A nanobody against a Treponema response regulator

The surface in question lies near the amino terminus of a Treponema response regulator receiver and ANTAR domain protein. It comprises two strands with neighbouring loops and helices, and mixes hydrophobic side chains with charged and polar ones. Every structure and binding effect described here is predicted by computation, not measured.

Target sequence: MNSILFLKQTDFSLSLFPEQLESAFAKKIVTDDILQTEEYIDVEQFDCIAAEANSISGELKQFFLRTAQKTNSALLLLADSAEKNDVMELSEAGVIVFTSPIKADDVEKALIVFAANKRRILTVETQLSAERATIEEERLIARAKTVLGRYLNMTEQQAHRYIERQSMNLRQSKIQTAESILKTYES

Starting nanobody sequence: QVQLQESGGGLVQAGGSLRLSCAASGTISSIYAMGWYRQAPGKEREFVATILYGGSTNYADSVKGRFTISRDNAKNTVYLQMNSLKPEDTAVYYCAVMKSVTIRGEPEVDYWGQGTQVTVSS

This is the structural model for those sequences.
């Protein structure tokens, strides 16, 4: 984790964020205004979006619930006190909530666990995206063969060879050939 | 480069009021906090007040209840309303801009103004 956006909603006399963790972030942006914080989120990506507060206001809760639907960042809320129902609702949305007393080691471990899980999810998502692309390519080629059968009276075998030869002759992928066939006959 | 222009200083009798302003210009896309510091002759520069982008304020104990800091984010301008002035408030007042801060809240001044003299006569 390299970047943090930090919303400070505590009195000047209270600091909940563990001092030992601040140096772990090379990029830090500190705000005290929810709207300004949302402006940063809208234009930039952060590894961690965190806040500290004396207690969890309705506005702060809604900010985290909205942010959880907009970003893949680690969401960290440090509160001096909190209502159990608010903590449960935020946790269900994927917000990591700590209440006083807060230990630096616990916060660090939570962020490490988050990063490990995020890496594993991204690997699965990449594999799924590649599989969807393959299926869509196969669908396009199959549609192009159907069109060649309908309009040019080709058998499936003839359509298959036609697409292969055209792709080779034009030095393009079978997908590009299929798209060209569909453009010509499926307007 | 940020440039700071203070105005509003001058001479005033004890019990009087002054309003300082400071406009920031130049490359100012990420001003986190603006503030005022002061330096009396023979003394070190001391903190007076700060205001964050969202309006949160902090004051030195010696000025609480008498001074009010405010800012206009659209103009990148900070103001210091000084009421019930005392001779010990006599100093050069410096505008300050903090672009980067620590999460634990002690801002470091990145840019200083040239200063404006405030003199409170007894």

Residues are numbered sequentially along each chain, without an antibody numbering scheme. The starting nanobody, initially the best design so far, cannot be placed on the target with confidence.

When introduced into this binder, p.Gly54Leu is predicted to impair binding. It gives CDR2 a branched side chain where there was none, but neither version has a reliable pose, so contacts cannot explain the loss. Gly54 stays.

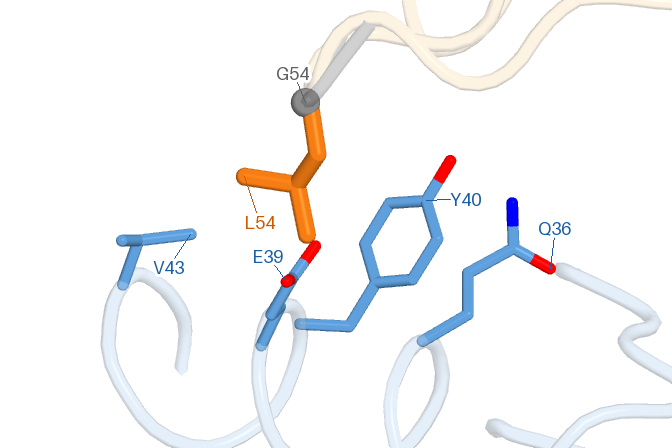
The p.Gly54Leu edit near target Gln36, Glu39 and Tyr40, with the old binder laid onto the new pose, the old side chain in gray, the new in orange and target residues in blue. Dashes in these pictures mark polar contacts in a single prediction; the text follows the consensus of the predictions, so the two can differ.

For p.Tyr32Leu, the computed binding is essentially unaltered. Exchanging this CDR1 aromatic ring for a smaller aliphatic group leaves the binder's placement uncertain, and the edit is not kept.

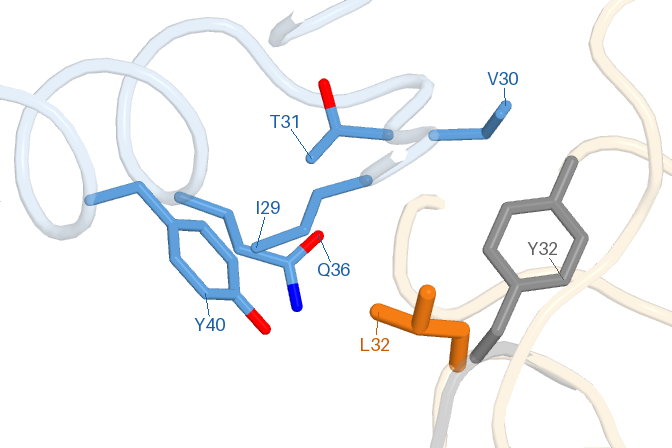
The p.Tyr32Leu edit with target Val30, Thr31, Gln36 and Tyr40.

The edit p.Ser56Asp makes predicted binding weaker. It adds a negative charge to CDR2, though with no dependable pose before or after, no particular repulsion can be blamed. Ser56 is retained.

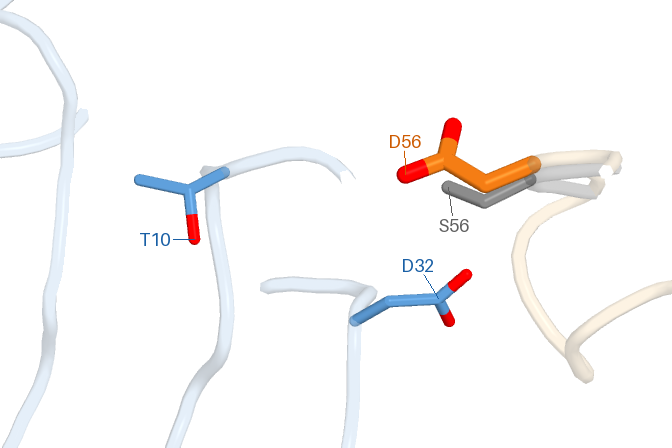
The p.Ser56Asp edit with target Thr10 and Asp32.

With p.Tyr53Leu, the modelled complex seems more loosely bound. CDR2 loses a ring and a hydroxyl, but the pose remains unresolved and offers no explanation. The edit is discarded.

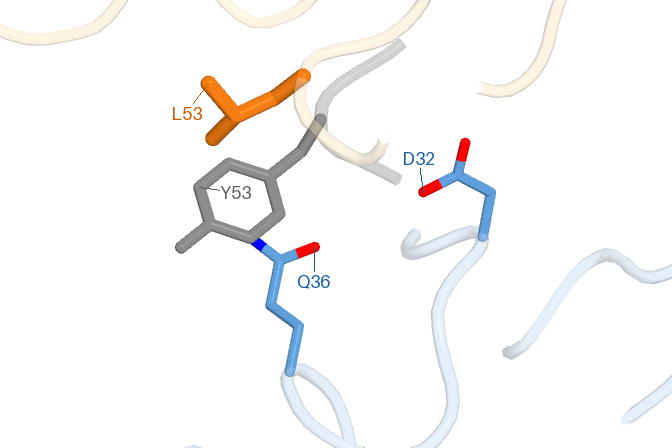
The p.Tyr53Leu edit with target Asp32 and Gln36.

Expected binding after p.Val101Phe is about the same. The larger hydrophobic side chain in CDR3 does not settle the binder on the target, and the starting sequence remains the best design so far.

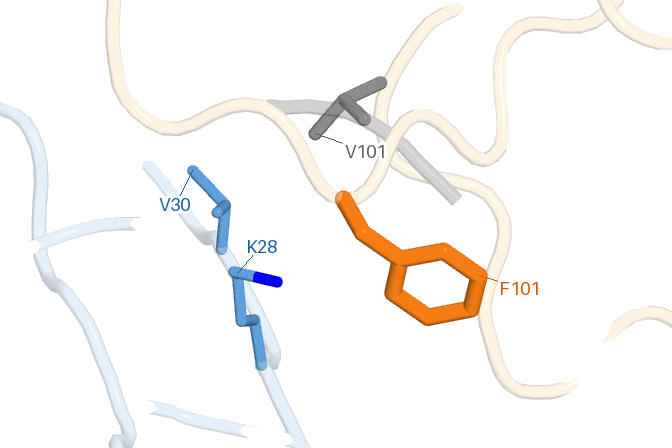
The p.Val101Phe edit with target Lys28 and Val30.

The binder bearing p.Leu52Arg is predicted to stick better than the best design so far, and replaces it. A credible pose now appears, in which this CDR2 arginine hydrogen-bonds to the backbone of target Thr10 and packs against Phe12 and Asp32. Arginine plausibly suits the site because its long chain can lie along an aromatic ring while its positive tip donates hydrogen bonds near an acidic residue.

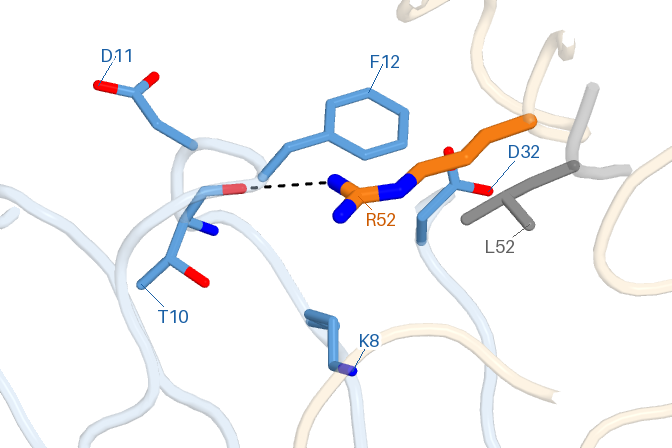
The p.Leu52Arg edit with target Thr10, Phe12 and Asp32.

Introduced into this new binder, p.Arg52Ser impairs predicted binding, and the pose becomes uncertain again. Serine can donate a hydrogen bond but is probably too short to reach the target's Thr10 backbone or cover Phe12. Arg52 is kept.

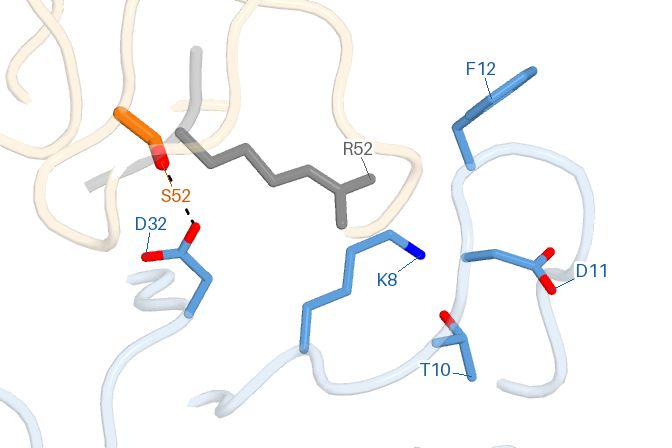
The p.Arg52Ser edit with target Thr10, Phe12 and Asp32.

Computation for p.Arg104Ile gives weaker binding. In CDR3, Arg104 hydrogen-bonds to the backbone of target Ser15 and Phe17 and rests against Glu19; with isoleucine, no reliable pose is found. A hydrocarbon side chain cannot make those bonds, which likely explains the loss, and the arginine stays.

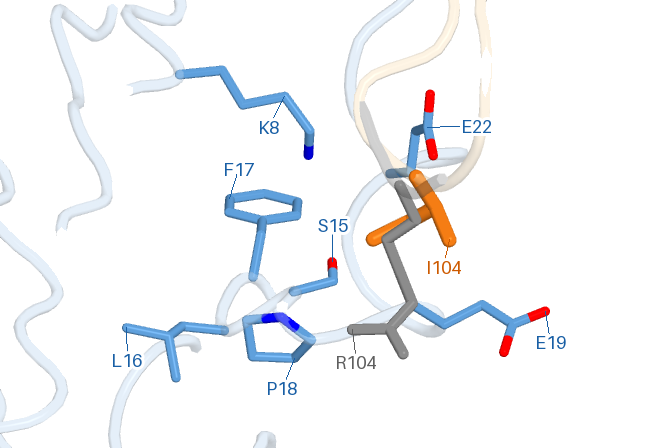
The p.Arg104Ile edit with target Ser15, Phe17 and Glu19.

The edit p.Thr102Tyr makes little difference to predicted binding. Threonine and tyrosine alike only graze target Lys8, Glu22 and Val30, so the added ring apparently finds nothing to grip from this CDR3 position. It is not adopted.

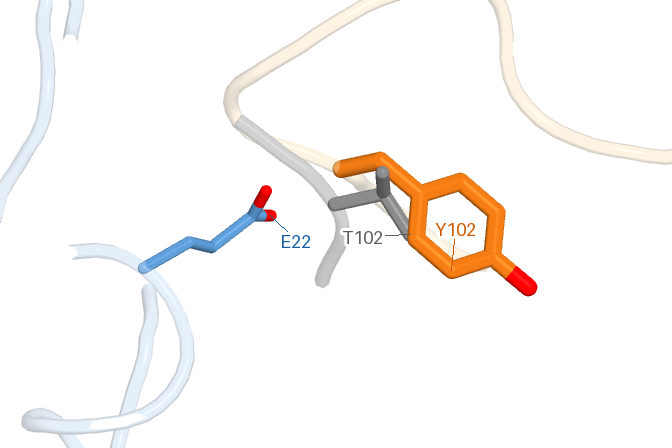
The p.Thr102Tyr edit with target Glu22.

With p.Tyr53Gly, the modelled complex seems far more loosely bound. In the best design so far, Tyr53 lies against target Asp33 and Gln36, whereas the glycine variant cannot be confidently placed. Removing the side chain sacrifices that packing and may also loosen CDR2 beside Arg52. The edit is dropped.

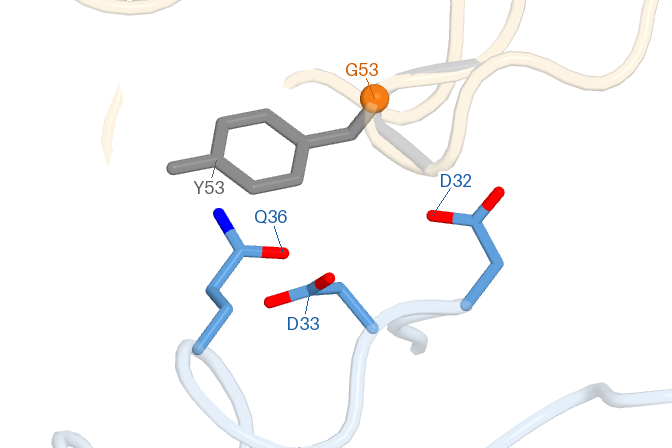
The p.Tyr53Gly edit with target Asp32, Asp33 and Gln36, the variant laid onto the earlier design's pose.

Predicted binding after p.Tyr53Lys is weaker, and the pose is again unreliable. A positive charge might seem suited to target Asp33, but it does not make up for the tyrosine. Since leucine and glycine also fare worse, the site probably favors a broad, flat side chain, and Tyr53 remains.

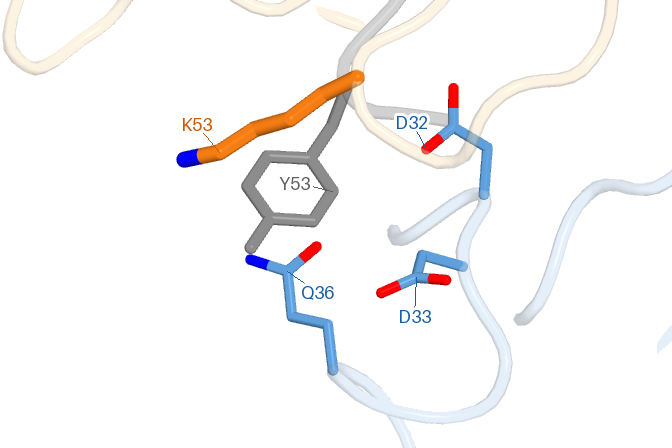
The p.Tyr53Lys edit with target Asp32, Asp33 and Gln36.

The binder bearing p.Ser100Tyr is expected to hold the target better than the best design so far, and is carried forward. Serine in this CDR3 position merely brushes target Val30, while tyrosine packs against both Val30 and Lys8, presumably filling a gap. Elsewhere, binder Tyr32 gains packing with target Gln36 and a hydrogen bond to Tyr40, and binder Thr50 meets Phe12, so the benefit may extend beyond the ring itself.

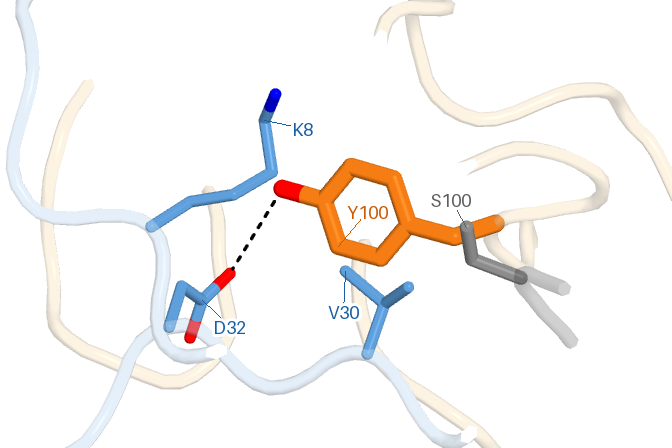
The p.Ser100Tyr edit with target Lys8, Val30 and Asp32.

When introduced into this binder, p.Ile31Pro improves predicted binding and gives a new best design so far. Isoleucine in CDR1 scarcely reaches target Gln36, but proline nestles against Ile29, Val30, Thr31, Gln36 and Tyr40. Binder Tyr32 gives up its packing with Val30, Thr31 and Gln36, while Tyr100 gains packing with target Asp32. The compact, rigid ring seems to let the loop sit differently, taking over surface from its neighbour.

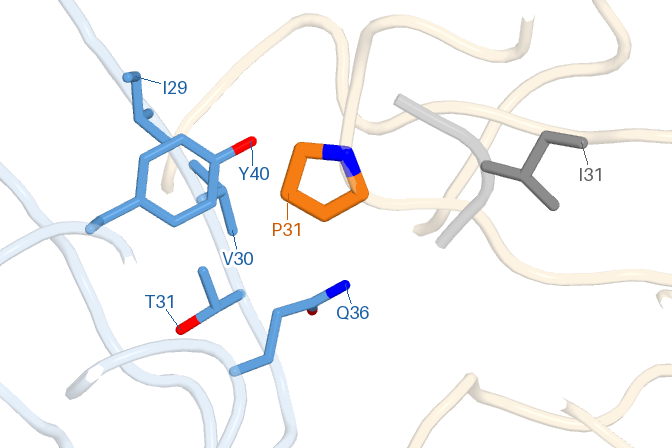
The p.Ile31Pro edit with target Ile29, Val30, Thr31, Gln36 and Tyr40, the old binder laid onto the new pose.

For p.Tyr100Asn, the computed binding is much weaker. Asparagine preserves the tyrosine's hydrogen bond to target Asp32 but loses its packing against Lys8, Val30 and Asp32, and binder Pro31 parts from Ile29, Thr31 and Tyr40. Together with the serine result, this suggests that a small polar group cannot replace the ring's bulk. Tyr100 is retained.

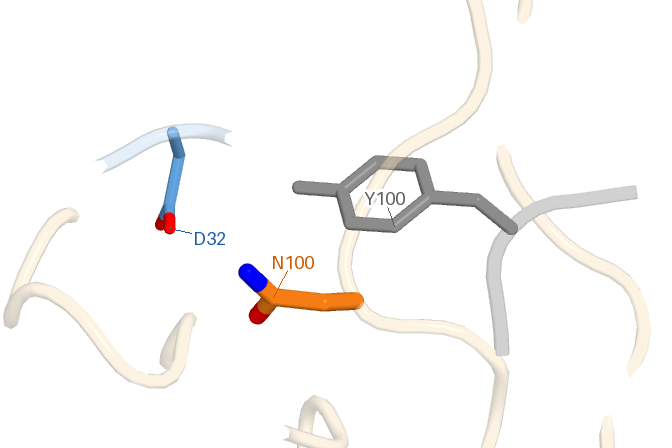
The p.Tyr100Asn edit with target Asp32, the old binder laid onto the new pose.

The edit p.Arg52Leu makes predicted binding far weaker. Even with Pro31 and Tyr100 present, restoring the original leucine leaves no trustworthy pose. Leucine cannot hydrogen-bond to the target's Thr10 backbone and serine is short, so the position appears to need both reach and a polar tip. Arg52 stays.

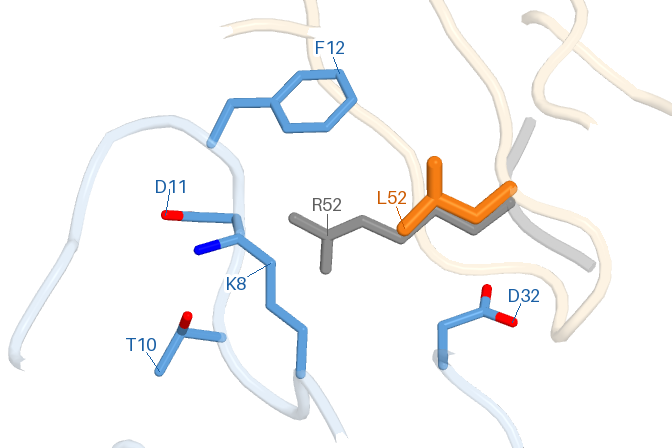
The p.Arg52Leu edit with target Thr10, Phe12 and Asp32.

With p.Thr50Val, the modelled complex seems about as tightly bound. These similarly shaped CDR2 side chains both pack against target Phe12, suggesting that the hydroxyl matters little. Binder Tyr100 loses its packing with target Asp32 without evident cost, and the edit is not kept.

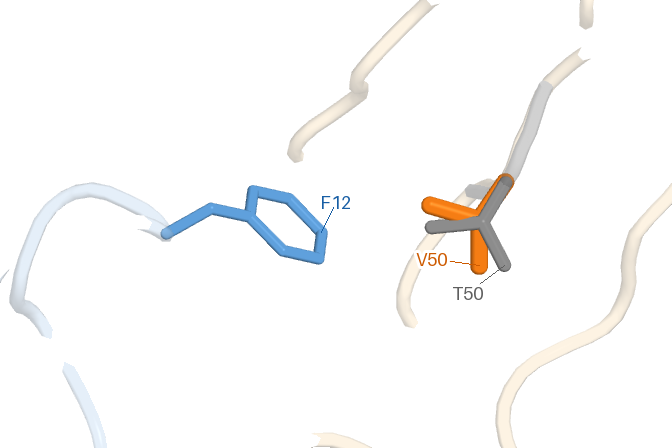
The p.Thr50Val edit with target Phe12.

The best design overall carries p.Ile31Pro/p.Leu52Arg/p.Ser100Tyr. It is predicted to bind far better than the starting nanobody, although confidence in its interface is only moderate.

Final nanobody sequence: QVQLQESGGGLVQAGGSLRLSCAASGTISSPYAMGWYRQAPGKEREFVATIRYGGSTNYADSVKGRFTISRDNAKNTVYLQMNSLKPEDTAVYYCAVMKYVTIRGEPEVDYWGQGTQVTVSS

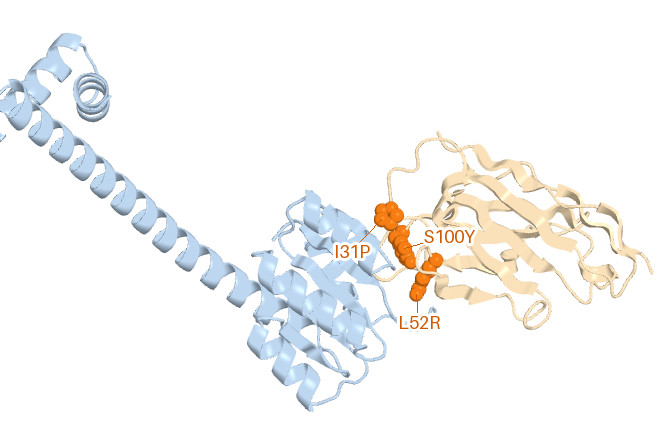
The whole final complex, with the target in pale blue, the binder in pale orange and side chains that differ from the start as orange spheres.

On this target, the predictions favor long hydrogen-bond donors facing exposed loop backbone: binder Arg52 at target Thr10, and Arg104 at Phe17. They favor aromatic rings at binder position 100, over target Lys8, Val30 and Asp32, and at position 53, against Asp33 and Gln36. A compact proline at position 31 suits the patch formed by target Ile29 to Thr31, Gln36 and Tyr40.

Other contacts complete the modelled interface. Binder Ile103, never varied, lies against target Ile4, Phe6, Phe17, Glu22 and Lys28, and its backbone hydrogen-bonds to Lys8 and Glu22. The backbone of binder Tyr53 and Gly54 bonds to target Asp32, while Thr50, Asn58 and Glu106 join Arg52 around target Phe12. Valine serves about as well as threonine at binder position 50, and added bulk at 102 brings no gain. The predictions argue against shortening either arginine or making it hydrophobic, against replacing Tyr53 or Tyr100 with the non-aromatic residues tried and, on evidence lacking a reliable pose, against leucine at 54 or aspartate at 56.